A nanobody against the divalent-cation tolerance protein CutA

The target was CutA from Gammaproteobacteria, a member of a family of small proteins named for a link to metal ion tolerance. The sequence used may represent a single domain.

Target sequence: MYQIVLCTCPSNEVANEIAEALVKQSIAACVNIISNVSSVYLWQGNIEKNVEVQLIIKSKAAIFKQLADTITQLHPYDVPEIIALDISKGNQDYLTWLDESIHTHD

The binder was a nanobody (VHH) of 123 residues, numbered sequentially along its chain and not by an antibody scheme.

Starting design: QVQLVESGGGLVQAGGSLRLSCAASGRTSRIWEMAWFRQAPGKEREFVAAVRALDITKYADSVKGRFTISRDNAKNTVFLQMNSLKPEDTAVYYCAAIPKGYGRSEPLKYDYWGQGTQVTVSS

Computed backbone of the complex, before any changes:
């Protein structure tokens, strides 16, 4: 099962380092980095607004545990945002490339 | 709640080598980044090198190719190998650490600093 994994980072520096590590280790085929994301959330009773960076990670369910563990090691927060969405459909040639780009070790 | 202790400073001739160590103690599982900074007399403190998980490293341009940062996770120790030393590398070298943020609204900054170790490079 192919997946999109969402991860929010506090800065472009962190986002780039995570993205490069995932691609270099063949844990992700591609990572989109979207800067200037406004995040709104409740924190200790207050509405907080922060500018963050969104990663969109193209990967596979089979390697999700390794992907999440790698992000957690590199991410500066104790509990980073790591959310997976299954890809229900895609261009088959693109999905074949995605599969070939990822090394699963089992 | 993290203590950092530097060692390995000293006097060395230009072109020589020196290895600095930084031992971390306390709540070391909470450290996200370890770094070296330096401060020469009359100058502002400047970044030298940093290391994170998976041996991700960063270097100031002035030290690239000459300095190597590394760490021994088993001993919570970070090293700075300094080769091809120049008189302009003379400074007090500080070990510093960024703790992990407890939440998304906490700033990430170097909260922990060592006392520093003097490095003097003579001509």

All structures and binding effects described here were predicted by computation, and none was measured.

The site spanned the target's helical residues E13, V14, E17, Q73 and L74, the loop residues P76, Y77 and D78, and the strand residues Y41, W43, E48 and E52. The binder's CDR1 met V14, L74, P76 and D78, its CDR2 faced the helices, and its CDR3 lay across the loop and strands. Each trial changed the best design so far, called the incumbent, and was compared with it. All changes were in the binder.

Trial 1. Here L to I at position 54 and G to S at position 103 were examined. Predicted binding was essentially unaffected. In CDR2, isoleucine rested against the target's L74 as leucine had, one hydrophobic side chain standing in for another. In CDR3, serine packed against the target's W43, which glycine had only grazed. The binder's K100 also gained a hydrogen bond to the target's T72 backbone, and its Y102 gained packing and a backbone hydrogen bond with the target's V79. The extra contacts brought no clear advantage, and the starting design remained the incumbent.

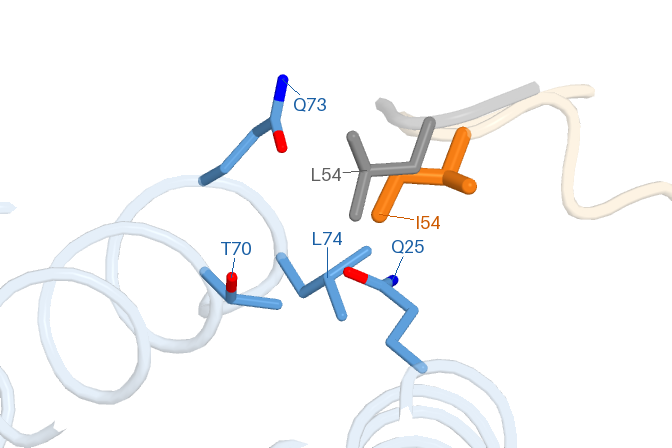
L to I at position 54 near the target's Q73 and L74, with the old side chain gray, the new one orange and target residues blue. Each close-up shows one of several predicted models, with close polar atoms joined by dashes; the text goes by what most predictions agree on, which may be fewer bonds.

Trial 2. After L to P at position 54, I to V at position 56 and L to P at position 108, modelled binding moved sharply downward. The original residues had all made hydrophobic contacts with the target: L54 with L74, I56 with E17 and L74, and L108 with P76. The variant could not be placed reliably, so its contacts were unknown. Shorter side chains and two backbone-restricting prolines plausibly spoiled the fit, and the changes were dropped.

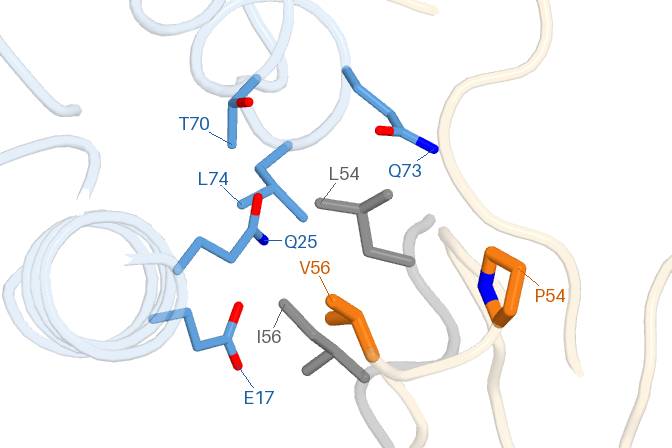
I to V at position 56 and L to P at position 54, with the target's E17, Q73 and L74.

Trial 3. With I to R at position 56 and R to V at position 104, the binder was expected to bind less tightly. I56 had lain against the target's E17 and L74. R104, in CDR3, had packed on the target's Y41 and Y77, formed a salt bridge with E52 and bonded to Y77 through its own backbone. No dependable pose emerged. Valine lacks the reach and charge for that salt bridge, though arginine at 56 may also have been unwelcome. The incumbent stayed.

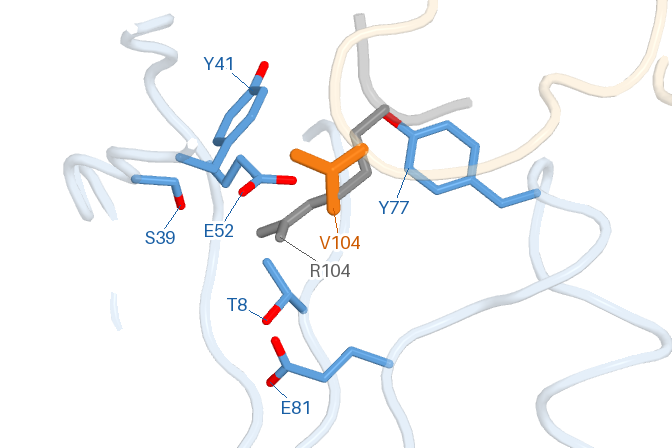
R to V at position 104 among the target's Y41, E52, Y77 and E81.

Trial 4. This trial examined K to R at position 100 and Y to E at position 102, both in CDR3. Predicted binding was enhanced. Lysine had simply packed on the target's P76. Arginine kept that contact and added hydrogen bonds to the backbone of T72, Q73 and H75, where a target helix ended. Its guanidinium group has several donors, which suits the free carbonyls at a helix end. Position 102 only brushed the target's W43 and D78 before and after, while the binder's R104 gained a hydrogen bond to the target's S39. R100 was the likelier contributor, although it was not tested alone. Both changes were carried forward.

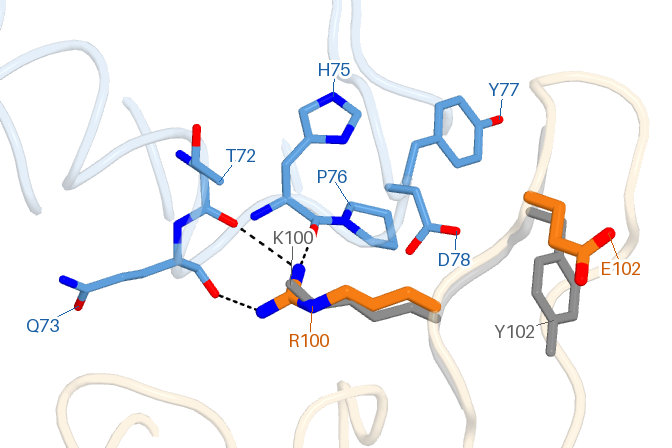
K to R at position 100 and Y to E at position 102, with the target's T72, Q73, H75, P76 and D78.

Trial 5. Following R to Y at position 100 and S to Y at position 105, computed binding moved steeply downward. R100 had held the helix end, and S105, also in CDR3, had hydrogen-bonded to the target's Y41 while fitting against W43 and E48. The variant's placement was too uncertain to read. Tyrosine could hardly have reproduced arginine's several bonds, and a ring at 105 may have crowded the strands. Neither change was kept.

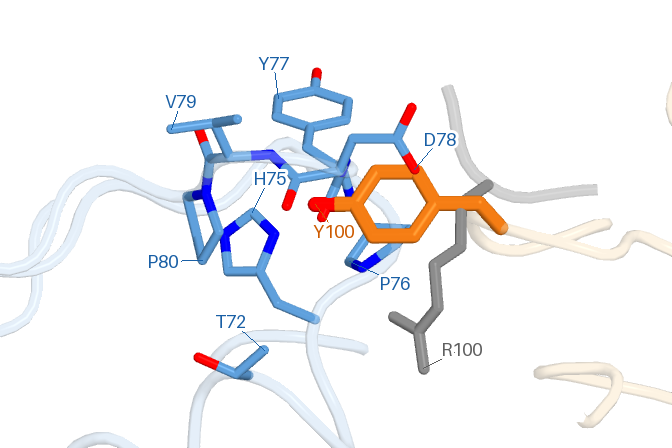
R to Y at position 100 near the target's T72, H75 and P76, with the variant laid onto the earlier design's pose.

Trial 6. With I to K at position 56 and R to V at position 100, much weaker binding was expected. Again there was no trustworthy pose. Valine has no side-chain donors to replace R100's bonds to the helix end. Lysine at 56 might have seemed a match for the target's E17, against which isoleucine had packed, but any such benefit failed to rescue the pair. The incumbent was unchanged.

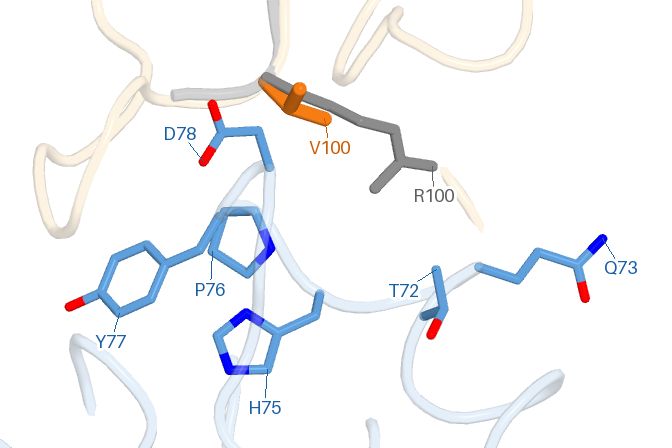
R to V at position 100 beside the target's T72, Q73, H75 and P76.

Trial 7. Here the changes were R to Y at position 30 and E to F at position 102. Predicted binding was diminished. R30, in CDR1, had formed a salt bridge with the target's D78, whereas tyrosine made no lasting contact. Phenylalanine did pack on the target's W43, but the binder lost R104's backbone bond to Y77 and S105's side-chain bond to Y41. The new aromatic contact apparently did not repay the polar losses, and the variant was set aside.

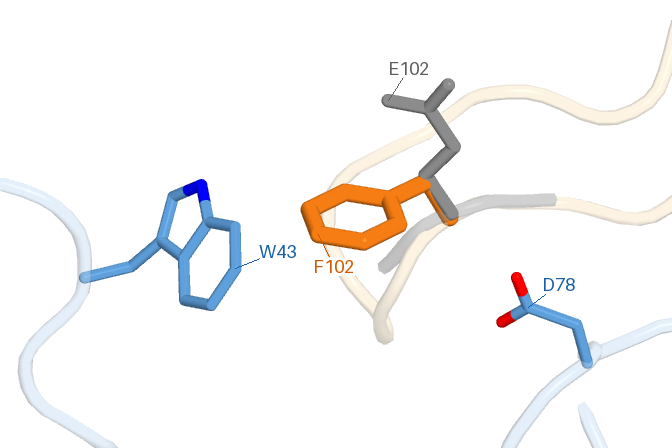
E to F at position 102, with the target's W43 and D78.

Trial 8. After R to S at position 100 and R to K at position 104, modelled binding moved downward. Serine hydrogen-bonded to the target's D78 but gave up the helix-end bonds and the packing on P76. Lysine preserved much of arginine's role, lying against the target's Y41 and Y77 and pairing with both E52 and E81, though the bond to S39 disappeared. This suggested that position 100 was the costlier change, without proving it. Both arginines stayed.

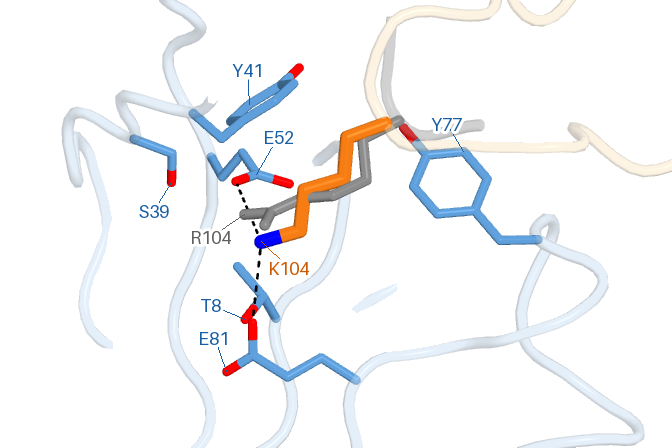
R to K at position 104 among the target's S39, Y41, E52, Y77 and E81.

Trial 9. With G to L at position 101, G to S at position 103 and E to L at position 106, all in CDR3, the binder was expected to bind more tightly. Leucine at 101 kept the backbone-to-backbone hydrogen bonds with the target's P76 and D78 and added packing on Y77. S103 settled against the target's W43, while L106 had no stable contact. The binder's R104 traded its backbone bond to Y77 for one to N50, and S105 lost its side-chain bond to Y41 and its contact with E48. Replacing two glycines may have stiffened the loop while covering aromatic surface. Serine at 103 had brought no net gain in trial 1, so it could not be credited by itself. All three changes entered the incumbent.

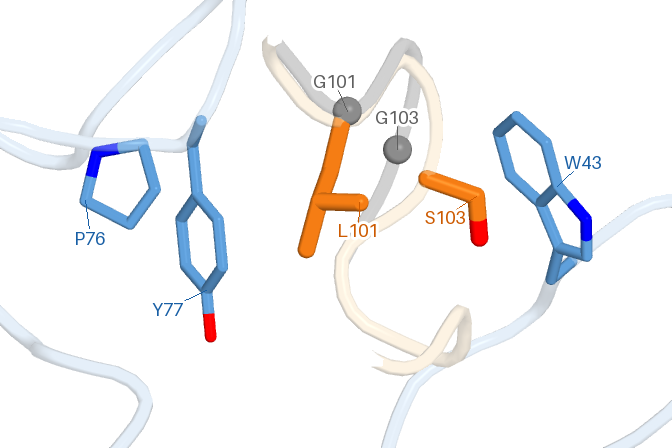
G to L at position 101 and G to S at position 103, with the target's W43, P76 and Y77.

Trial 10. This trial examined A to P at position 53 and P to R at position 107. Predicted binding was enhanced. In CDR2, alanine had packed on the target's Q73, whereas proline only skimmed Q73 and L74. Position 107, in CDR3, made no persistent contact in either form. The binder's R52 gained packing on the target's E17 and S105 recovered its bond to Y41, while R100 lost its bond to T72. The changed residues' own contacts did not explain the gain, which may have come from loop shape. Both changes were kept.

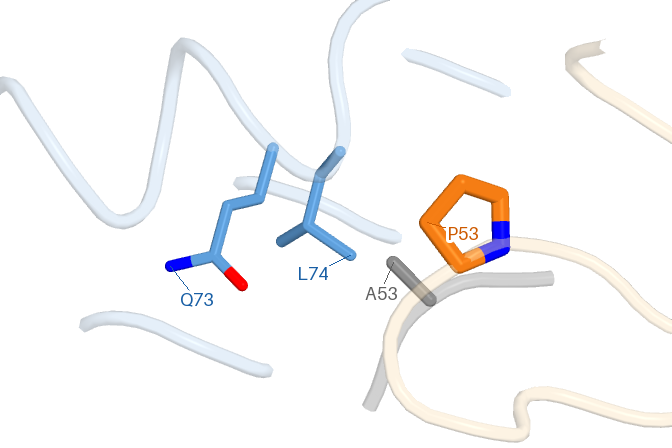
A to P at position 53 beside the target's Q73 and L74.

Trial 11. Following W to S at position 32 and R to K at position 52, computed binding moved far downward. The CDR1 tryptophan had packed on the target's V14 and P76 and hydrogen-bonded to the L74 backbone, while serine scarcely reached P76. Lysine at 52, in CDR2, retained both salt bridges, to the target's E13 and E17. The binder's R100 shifted from Q73 and P76 toward Y77 and D78. With the charge pairs intact, loss of the large indole ring was the more probable cause. The incumbent stood.

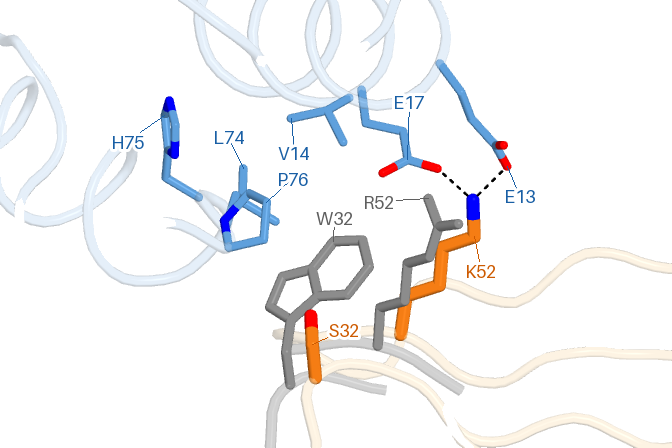
R to K at position 52 and W to S at position 32, with the target's E13, V14, E17, L74 and P76.

Trial 12. With R to P at position 52, L to Q at position 54 and S to G at position 103, the binder was expected to bind far less tightly. No credible pose was obtained. Proline could not replace R52's salt bridges to the target's E13 and E17, glutamine was a more polar partner for L74, and glycine removed the side chain that had met W43. Their effects could not be separated, and none was retained.

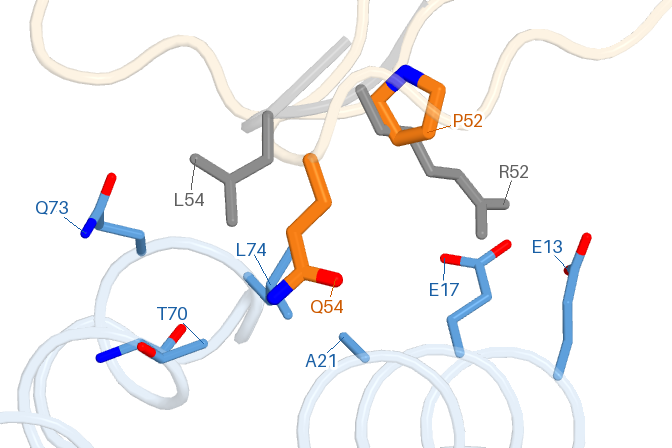
L to Q at position 54 and R to P at position 52 near the target's E13, E17 and L74, with the variant laid onto the earlier design's pose.

Trial 13. Here R to T at position 52, L to N at position 54 and R to K at position 104 were examined. Predicted binding was greatly diminished, and the pose was unresolved. As in trial 12, CDR2 lost both a positive charge facing the target's E13 and E17 and a hydrophobic partner for L74, which pointed to that shared loss. Lysine may have added to the damage, since R104 by then paired with the target's E52 and E81. The variant was discarded.

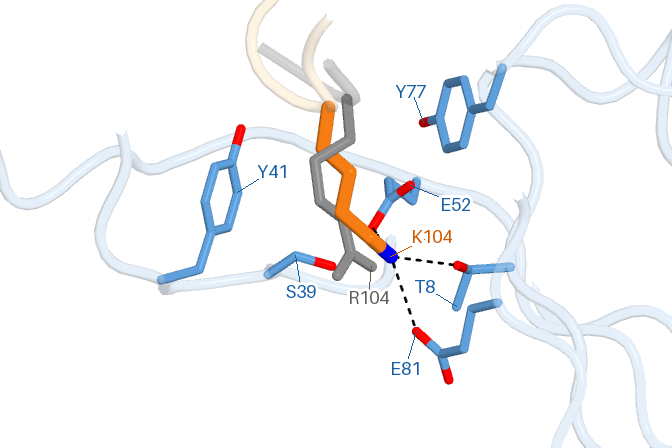
R to K at position 104, with the target's Y41, E52, Y77 and E81.

Trial 14. After R to L at position 30 and L to T at position 101, modelled binding moved downward. Threonine preserved the backbone bonds to the target's P76 and D78 and still packed on Y77. Leucine at 30 lost the salt bridge with D78 and found no substitute, and the binder's S105 lost its side-chain bond to Y41. Both losses had also occurred in trial 7, consistent with a role for either interaction. The incumbent was retained.

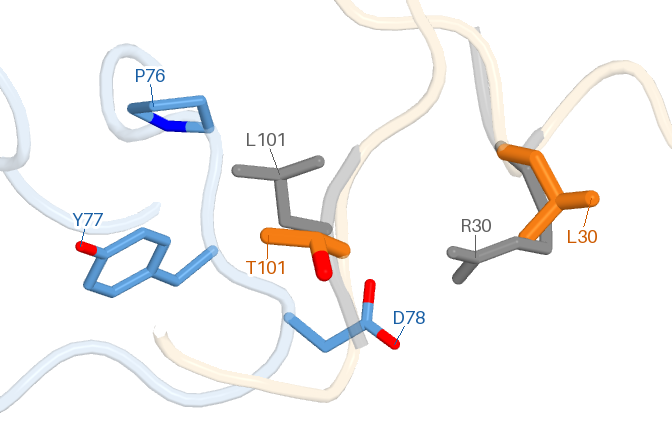
L to T at position 101 and R to L at position 30, with the target's P76, Y77 and D78.

Trial 15. With K to R at position 58, L to F at position 101 and R to K at position 104, binding was expected to be much weaker. In CDR2, K58 had paired with the target's E13 and E17, but arginine reached only E13. Phenylalanine kept the backbone bonds yet no longer packed on the target's Y77. Lysine at 104 held only Y41, losing N50, Y77 and both salt bridges, and S105 again lost its side-chain bond. Lysine had made those bridges in trial 8, so the surrounding changes probably mattered. Conserving charge or hydrophobicity had not conserved the fit, and the changes were dropped.

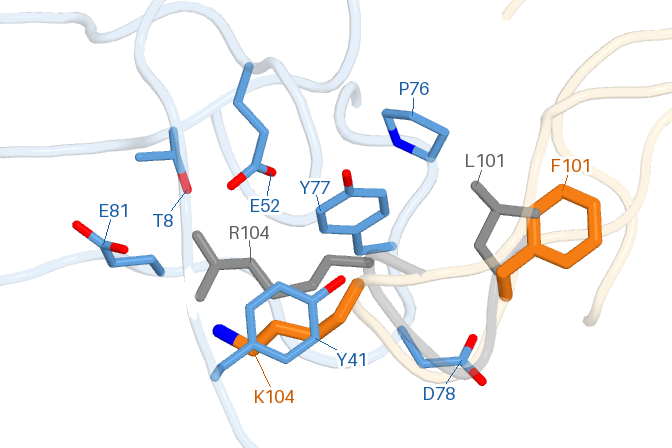
R to K at position 104 and L to F at position 101, with the target's Y41, E52, P76, Y77 and E81.

Trial 16. This trial examined R to H at position 100 and R to Q at position 104. Predicted binding was diminished. Histidine bonded to the target's P76 backbone in place of Q73 and H75. Glutamine still lay against the target's Y41 and Y77, but offered a neutral hydrogen bond to E52 where arginine had formed salt bridges with E52 and E81. S105's side-chain bond to Y41 was lost too. Shorter, largely uncharged side chains seemed to serve these positions less well, and the incumbent stayed.

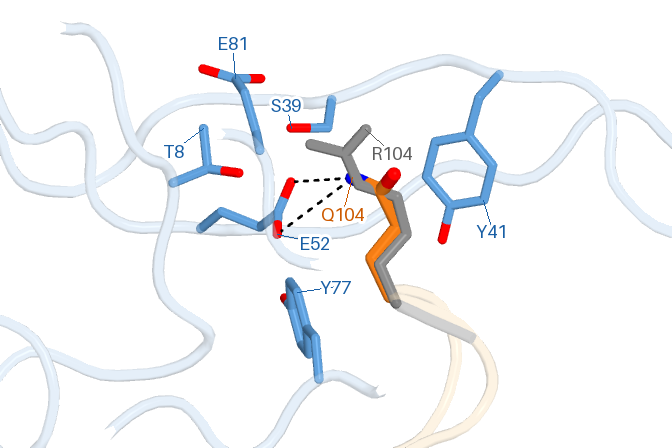
R to Q at position 104 among the target's Y41, E52, Y77 and E81.

The best design overall was that of trial 10, which differed from the start by P53, R100, L101, E102, S103, L106 and R107. Its predicted binding was far better than the starting design's, and its modelled interface was of moderate confidence.

Final design: QVQLVESGGGLVQAGGSLRLSCAASGRTSRIWEMAWFRQAPGKEREFVAAVRPLDITKYADSVKGRFTISRDNAKNTVFLQMNSLKPEDTAVYYCAAIPRLESRSLRLKYDYWGQGTQVTVSS

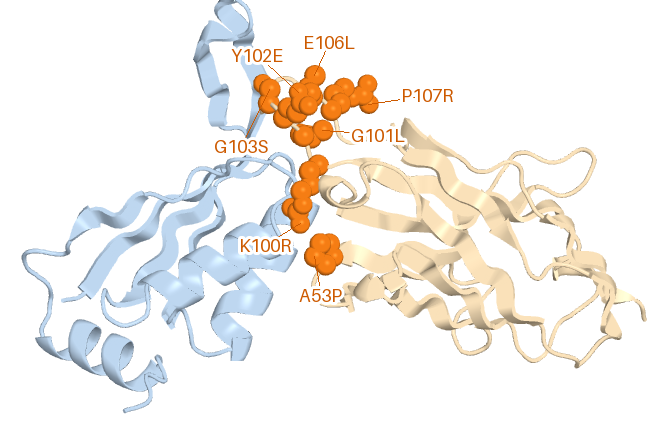
The whole final complex, with the target pale blue, the binder pale orange and side chains that differ from the start as orange spheres.

Because changes always came in groups, preferences at single positions remained inferences. The predictions favored positive side chains opposite the target's acidic residues: the binder's R30 at D78, R52 and K58 at E13 and E17, and R104 at E52 and E81, where it also lay against Y41 and Y77. They favored arginine at 100 for bonding to the backbone at the helix end. Between these polar anchors, they favored a large aromatic residue at 32 against the target's V14 and P76, leucine or isoleucine at 54 against L74, and the original I56 and L108. In CDR3 they favored leucine at 101, with its backbone paired to the target's loop and its side chain on Y77, and small serines at 103 and 105 beside W43 and Y41.

The predictions disfavored variants that replaced the arginines at 30, 52, 100 or 104, shrank W32, put polar residues or proline at 54 or a positive charge at 56, or introduced aromatic rings at 101 or 105. Positions 53, 106 and 107, at or beyond the edge of the interface, accepted substantial changes and appeared to leave the most room for variation.